# Designing a nanobody against a Sorangium DUF4258 protein

An asparagine in a helix marks one side of this site, and strands and a proline-bearing loop form the rest. The target is a DUF4258 domain-containing protein from Sorangium, possibly just one domain of it, and the binder is a nanobody. All structures and binding effects here are computed, not measured in a laboratory.

Target sequence: MISPAEIEAAINAGEVVEDYPEDMRGHSCLLLGSRDGGRPIHVVCAPKPDYLAFITAYIPHADQWSTDFRKRR

Starting nanobody: QVQLVESGGGLVQAGGSLRLSCAASGSTFSNRIRGWYRQAPGKQRELVAAIFGNIPANYADSVKGRFTISRDNAKNTVYLQMNSLKPGDTAVYYCNLLRLVDLRSVNYWGQGTQVTVSS

This is the structural model for those sequences.
């Protein structure tokens, strides 16, 4: 389970690694963040004019992503 | 603590151009500078252009084709290139940073830079 603090840190300081301008929920993006020990988390959010909408967070599978979790295999 | 500084405003004739700059100082949150808003006297503040990462995300209909938002990550600066300016573009222009604090969205605004377009 990914904590609220980990999600907040990823949204505030994480790197945008994918952009989804045409998502069904409107424009959204994928952020790369870290948890304890430097392990990766991915967070999807939709930046709205006045707020950030959290959508989901997950631990990326290493067989679907590059070693640094920035690019899809 | 994040502070946002806008610059590049001024007085310009209709049809002219200006480039606005927005930089974050005091910390390295500049990759979260998200866009430009404007407010004319007696009106509500409105979105002009937004950027997420390095990709322009949204333009107000009234500025499409005339304004371009961009980001220079090396300088921690977001720009608004304004071409073909019209008197209706006269406003104070604000850049915006949006963060989560205690899981709530918090907007940070600069002091603004005045743009005045004469006919």
């Amino acid at each position: 389970m990914i904590s609220p603090a980990e999600i907040e840190a990823a949204i505030n300081a994480g790197e945008v690694v994918e952009d989804y301008p045409e998502d069904m929920r409107g424009h959204s993006c994928l952020l790369l963040g870290s948890r304890d020990g430097g392990r990766p988390i991915h967070v999807v959010c939709a930046p709205k004019p006045d707020y950030l909408a959290f959508i989901t967070a997950y631990i990326p599978h290493a067989d679907q992503w590059s070693t640094d979790f920035r690019k899809r295999r | 603590q994040v502070q946002l500084v806008e610059s590049g405003g001024g007085l310009v004739q209709a049809g002219g151009s200006l480039r606005l700059s927005c930089a974050a100082s005091g910390s390295t949150f500049s990759n979260r500078i998200r866009g430009w808003y404007r407010q004319a006297p007696g009106k509500q503040r409105e979105l002009v252009a937004a950027i997420f990462g390095n990709i322009p995300a949204n333009y107000a209909d009234s500025v499409k084709g005339r304004f371009t938002i961009s980001r220079d990550n090396a300088k921690n600066t977001v720009y608004l290139q304004m071409n073909s300016l019209k008197p209706g573009d006269t406003a104070v222009y604000y850049c915006n940073l949006l963060r989560l604090v205690d899981l709530r969205s918090v907007n940070y605004w600069g002091q603004g830079t005045q743009v005045t377009v004469s006919s």

Numbering runs sequentially along each chain and follows no antibody scheme. Every change is in the binder, and each trial is compared with the baseline, the best design so far.

## Trial 1: R32N, I33H, N58Y

Problem: Does this variant gain or lose predicted affinity?

Solution: It gains a great deal and becomes the baseline. In CDR1, Asn32 keeps the arginine's hydrogen bonds to the backbone of target Ile11 and Gly14 and adds a backbone-to-backbone bond with Asn12. Ile33 had no steady contact, whereas His33 bonds to the backbone of target Lys48 and Pro49 and rests against Leu52. In CDR2, Tyr58 newly meets target Pro49. Any of the three may contribute.

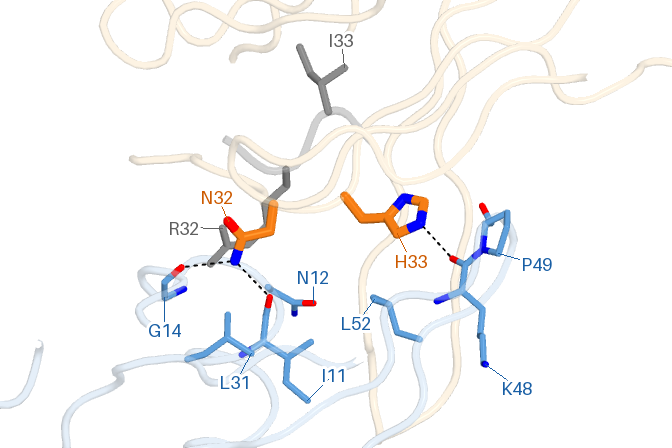
R32N and I33H near target Asn12, Lys48 and Pro49, with old side chains gray, new ones orange and target residues blue. Throughout, dashed lines are the polar contacts of just the one model drawn; a bond that most other predictions lack is treated as absent in the text.

## Trial 2: A50H, L98E, L103A

Problem: After these changes, does predicted binding go down?

Solution: Yes, sharply, and no reliable pose emerges. In the baseline, CDR3's Leu98 lies against target Asp50, Tyr51 and Leu52, and Leu103 against Pro4 and Glu8. A charge beside Asp50 and the loss of a bulky nonpolar group are plausible costs. CDR2's Ala50 only grazed target Pro49.

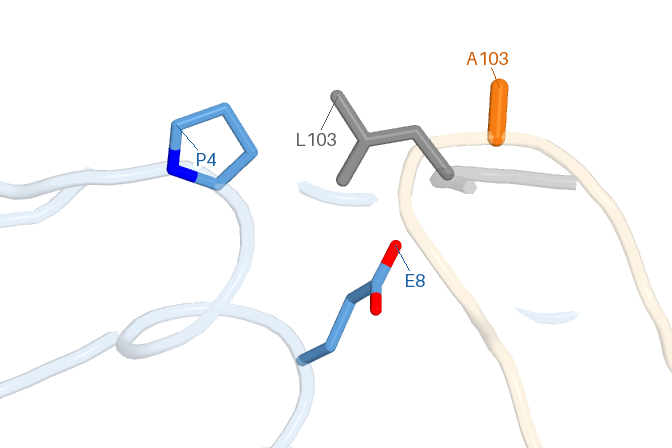
L103A near target Pro4 and Glu8, with the variant laid onto the baseline pose.

## Trial 3: N31T, V101N

Problem: Is this pair harmful or helpful?

Solution: Very harmful, the prediction suggests, leaving no dependable pose. Asn31 in CDR1 only brushed target Asn12, and Val101 in CDR3 only brushed Glu8, so the contacts do not explain the loss.

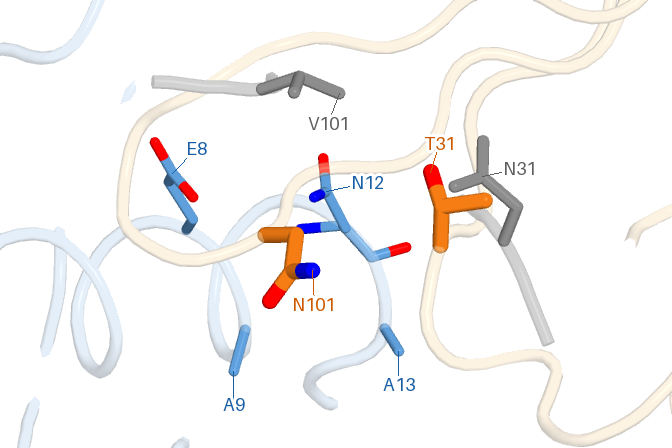
N31T and V101N, overlaid on the baseline pose, near target Glu8 and Asn12.

## Trial 4: N32R, H33L, R99M

Problem: Is affinity expected to rise or fall?

Solution: It falls steeply, and the pose shifts. Leu33 still touches target Leu52, but its hydrocarbon side chain cannot make histidine's bonds to the Lys48 and Pro49 backbone. Arg32 rearranges the bonding around target Ile11 and Asn12, while CDR3's Met99 loses the contact Arg99 had with Asn12.

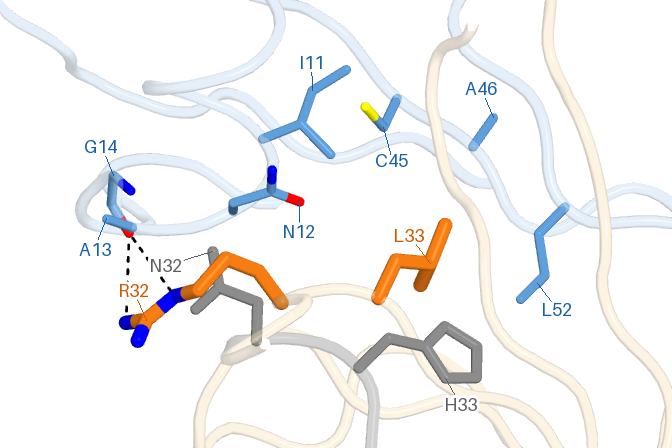
N32R and H33L near target Ile11, Asn12, Gly14 and Leu52.

## Trial 5: A50N, R99M

Problem: Does modelled binding weaken with this pair?

Solution: No, it strengthens, and this becomes the baseline. Asn50 grazes target Pro49 as alanine did, and Met99 lies against target Asn12 as arginine did. Binder Phe29 now reaches target Asn12 and Ala13, although His33's bond to Pro49 and Tyr58's contact with it disappear. An uncharged side chain at 99 may help CDR1 settle against the helix in this setting.

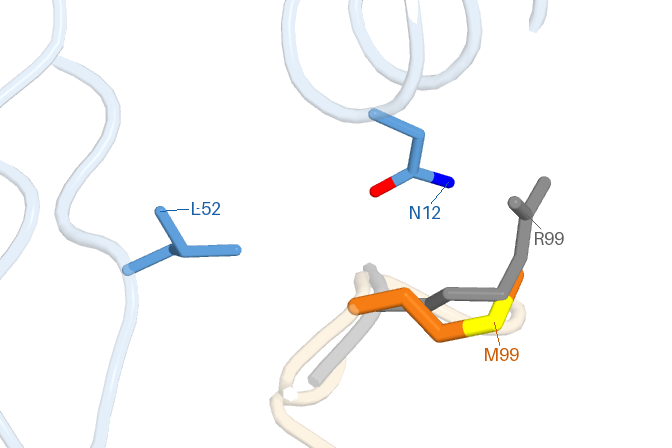
R99M beside target Asn12 and Leu52.

## Trial 6: F52Y, L98F, V101L

Problem: Do these changes help or harm?

Solution: They do considerable predicted harm. CDR2's Phe52 sits in a nonpolar patch of target Val16, Cys29, Leu31, Cys45, Pro47 and Leu52. Tyrosine keeps those contacts and adds a bond to the Ile11 backbone. However, Phe98 loses leucine's contacts with target Asp50 and Tyr51, and binder Phe29 and His33 also give up contacts. Leu101 stays marginal. The larger side chains may disturb the fit.

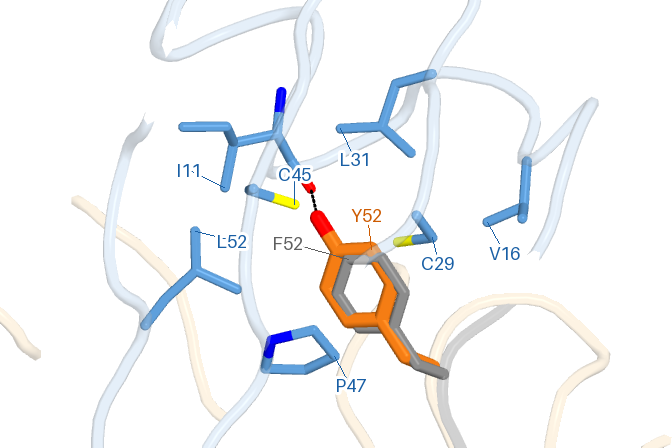
F52Y among target Ile11, Val16, Leu31, Pro47 and Leu52.

## Trial 7: H33L, L100N, S105V

Problem: Does this variant gain or lose computed affinity?

Solution: It loses heavily. Leu33 gives up the bond to target Lys48 and the contacts with Pro47 and Pro49. In CDR3, Asn100 keeps a backbone bond to target Asn12 but loses leucine's packing against Glu8, Ile11 and Leu52. Val105, lacking serine's hydroxyl, no longer bonds to the target Leu52 backbone. Each swap seems to put the wrong polarity in place.

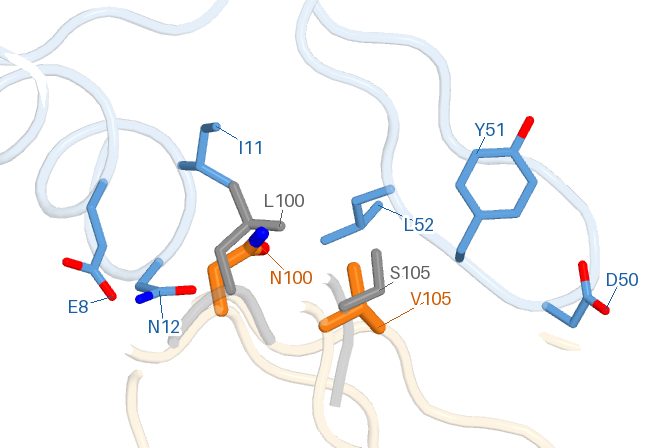
L100N and S105V near target Ile11, Asn12, Tyr51 and Leu52.

## Trial 8: I55E, V101N

Problem: Does predicted binding drop after these changes?

Solution: Yes, greatly, with no trustworthy pose. CDR2's Ile55 lay against target Val16 and Asp19, so glutamate would bring a negative charge to a nonpolar residue and an acid. That seems a likelier cause than the change at peripheral position 101.

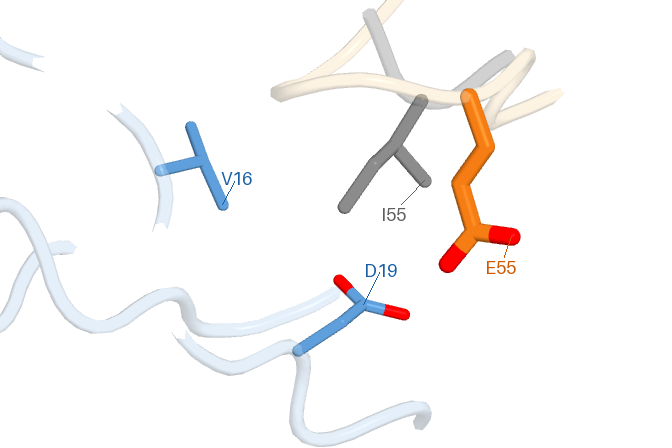
I55E near target Val16 and Asp19, with the variant placed on the baseline pose.

## Trial 9: N32Y, M99F, D102E

Problem: Is this combination harmful or helpful?

Solution: Very harmful, by prediction. Tyr32 still bonds to target Gly14 but loses asparagine's bonds to Ile11 and Asn12, perhaps because the ring is too bulky. Phe99 retains the contact with target Asn12, and CDR3's Glu102 retains the backbone bond to Glu8.

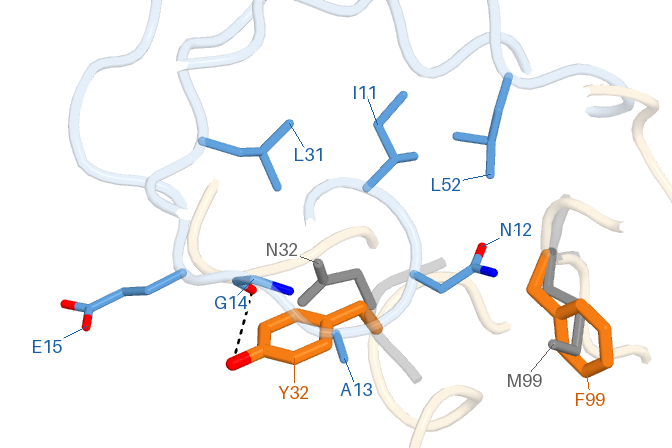
N32Y and M99F near target Ile11, Asn12, Ala13 and Gly14.

## Trial 10: H33K, M99R

Problem: Is this variant expected to gain or lose affinity?

Solution: It loses a lot. Lys33 bonds to the backbone of target Lys48 and Pro49 but lacks the histidine ring's packing on Pro47 and Pro49. Arg99 scarcely reaches target Asn12, where methionine sat closely, and binder Leu98 leaves target Asp50. Either change could be responsible.

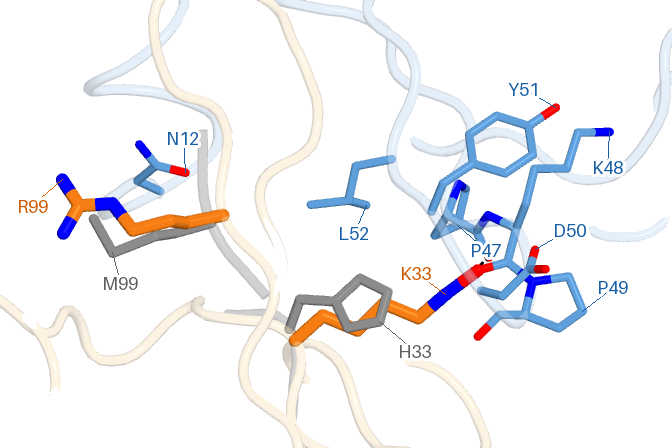
H33K and M99R near target Asn12, Pro47, Lys48 and Pro49.

## Trial 11: N32S, L100I, L103N

Problem: Does computed binding decline here?

Solution: Yes, by a wide margin. The shorter Ser32 loses asparagine's bonds to target Ile11, Asn12 and Gly14. Asn103 keeps its backbone bond to target Glu8 but no longer covers Pro4. Ile100 preserves leucine's contacts, so suspicion falls on the other two.

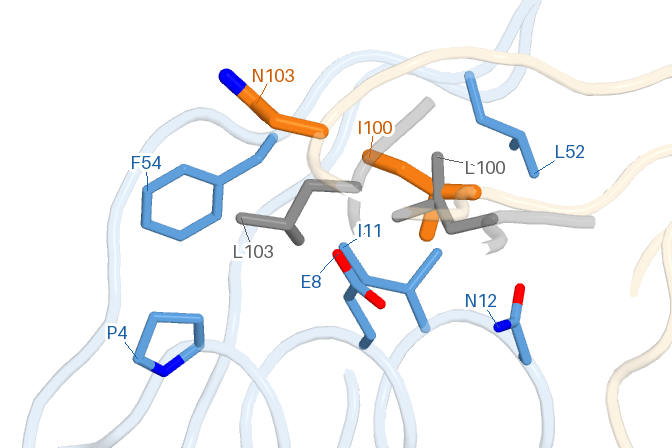
L100I and L103N near target Pro4, Glu8, Ile11 and Leu52.

## Trial 12: H33K, Y58E, S105N

Problem: Are these changes helpful or harmful?

Solution: Neither, the prediction suggests, so the baseline stays. Lys33 keeps the bond to target Lys48 and the contacts with Pro49 and Leu52. Asn105 bonds to the target Leu52 backbone as serine did. Glu58 replaces a tyrosine with no steady contact and only skims the target. Lysine's acceptability here points toward M99R as the cost in trial 10, without proving it.

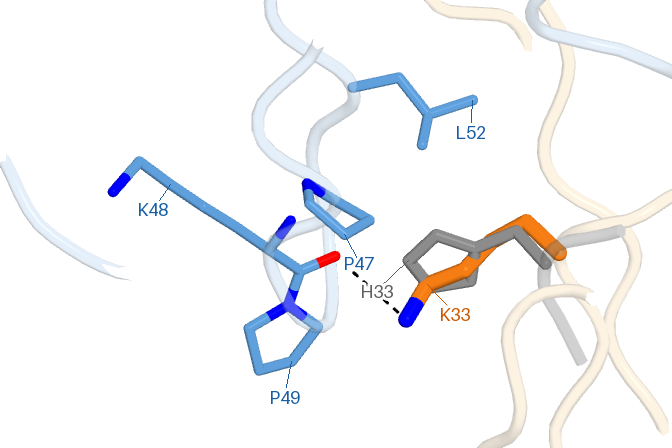
H33K beside target Pro47, Lys48, Pro49 and Leu52.

## Trial 13: S30L, F52T, D102N

Problem: Does predicted affinity rise or fall?

Solution: It falls. Thr52 hardly reaches the nonpolar patch that phenylalanine filled, the likeliest cause, and binder His33 loses its bond to target Lys48. CDR1's Leu30 remains marginal, and Asn102 keeps the backbone bond to target Glu8.

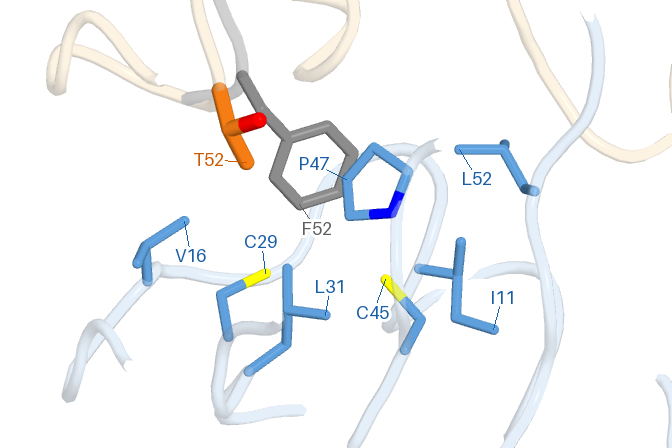
F52T facing target Val16, Cys29, Leu31 and Pro47.

## Trial 14: F52R, L100I

Problem: Does modelled binding go down with this pair?

Solution: Yes, it goes down. Arg52 bonds to the backbone of target Ile11 and Gly14 but keeps only Val16 from the nonpolar patch, while binder Asn32 loses its bonds to target Ile11 and Asn12. Ile100 again matches leucine's contacts. The new polar bonds apparently cannot replace the ring's packing.

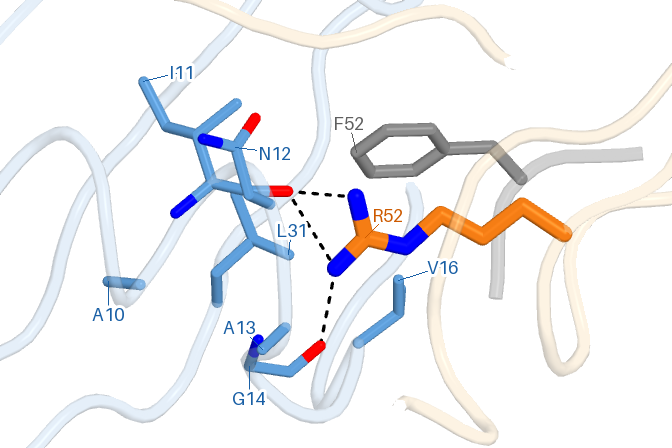
F52R near target Ile11, Gly14, Val16 and Leu31.

## Trial 15: N50F, L98E, N107D

Problem: Is this set harmful or helpful?

Solution: Very harmful, according to the model, which places the binder on another surface. Phe50 meets target Asp63 and Arg73, and Glu98 trades Asp50, Tyr51 and Leu52 for Ser66 and a salt bridge with Arg73. CDR3's Asp107 has no steady contact. Both new acids replace neighbors of target Asp50, so repulsion may disfavor the original site.

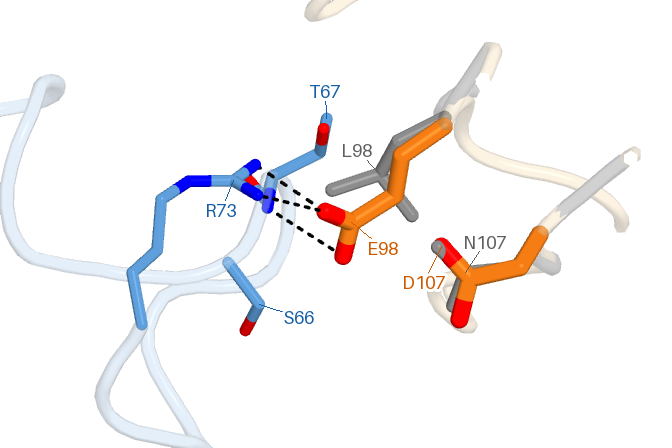
L98E and N107D with target Ser66, Thr67 and Arg73, the baseline binder laid onto the new pose.

## Trial 16: F29Y, L98I, V101N

Problem: Does this variant gain or lose predicted affinity?

Solution: It gains and becomes the baseline. CDR1's Tyr29 keeps target Asn12 and Ala13 and extends to Ala9. Ile98 preserves leucine's contacts, and binder Asn54 newly bonds to the target Val16 backbone. Asn101 only brushes target Glu8, so V101N, present in two earlier losses, is tolerated here. Broader coverage of the helix may explain the gain, though no change is isolated.

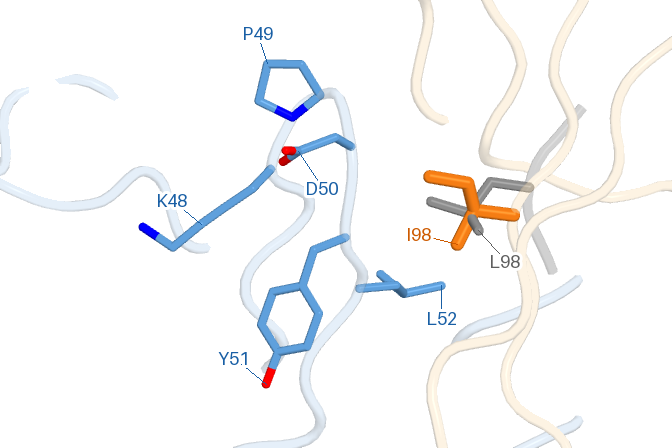
L98I beside target Asp50, Tyr51 and Leu52.

## What the target wants

The best design comes from trial 16, with a confidently modelled interface and far better predicted binding than the start. It carries F29Y, R32N, I33H, A50N, N58Y, L98I, R99M and V101N.

Final nanobody: QVQLVESGGGLVQAGGSLRLSCAASGSTYSNNHRGWYRQAPGKQRELVANIFGNIPAYYADSVKGRFTISRDNAKNTVYLQMNSLKPGDTAVYYCNLIMLNDLRSVNYWGQGTQVTVSS

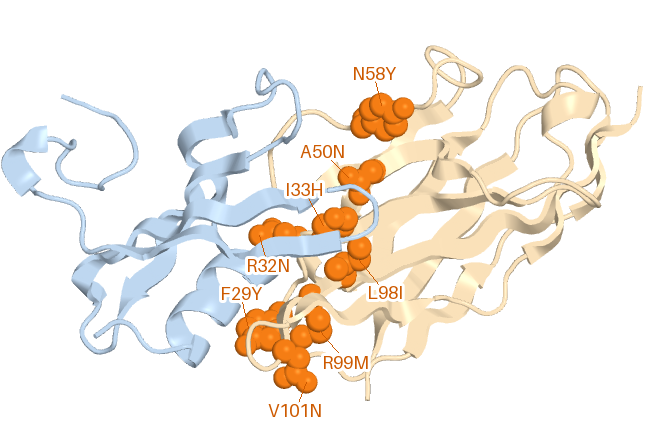
The final complex, with the target pale blue, the binder pale orange and side chains that differ from the start as orange spheres.

Because changes came in groups, these preferences are inferences. The predictions favor nonpolar packing combined with hydrogen bonds to the target's backbone. Around target Asn12, they favor asparagine at binder position 32, an aromatic ring at 29 and methionine at 99. Binder positions 33 and 105 suit hydrogen-bond donors: histidine or possibly lysine for target Lys48, and serine or possibly asparagine for target Leu52. Phenylalanine at binder position 52 fills the nonpolar patch, with aliphatic side chains at 55, 98, 100 and 103 covering the surfaces nearby.

The predictions disfavor acids at binder positions 55 and 98, near the target's aspartates, as well as a small or charged residue at 52, leucine at 33, and anything at 32 that gives up asparagine's backbone bonds.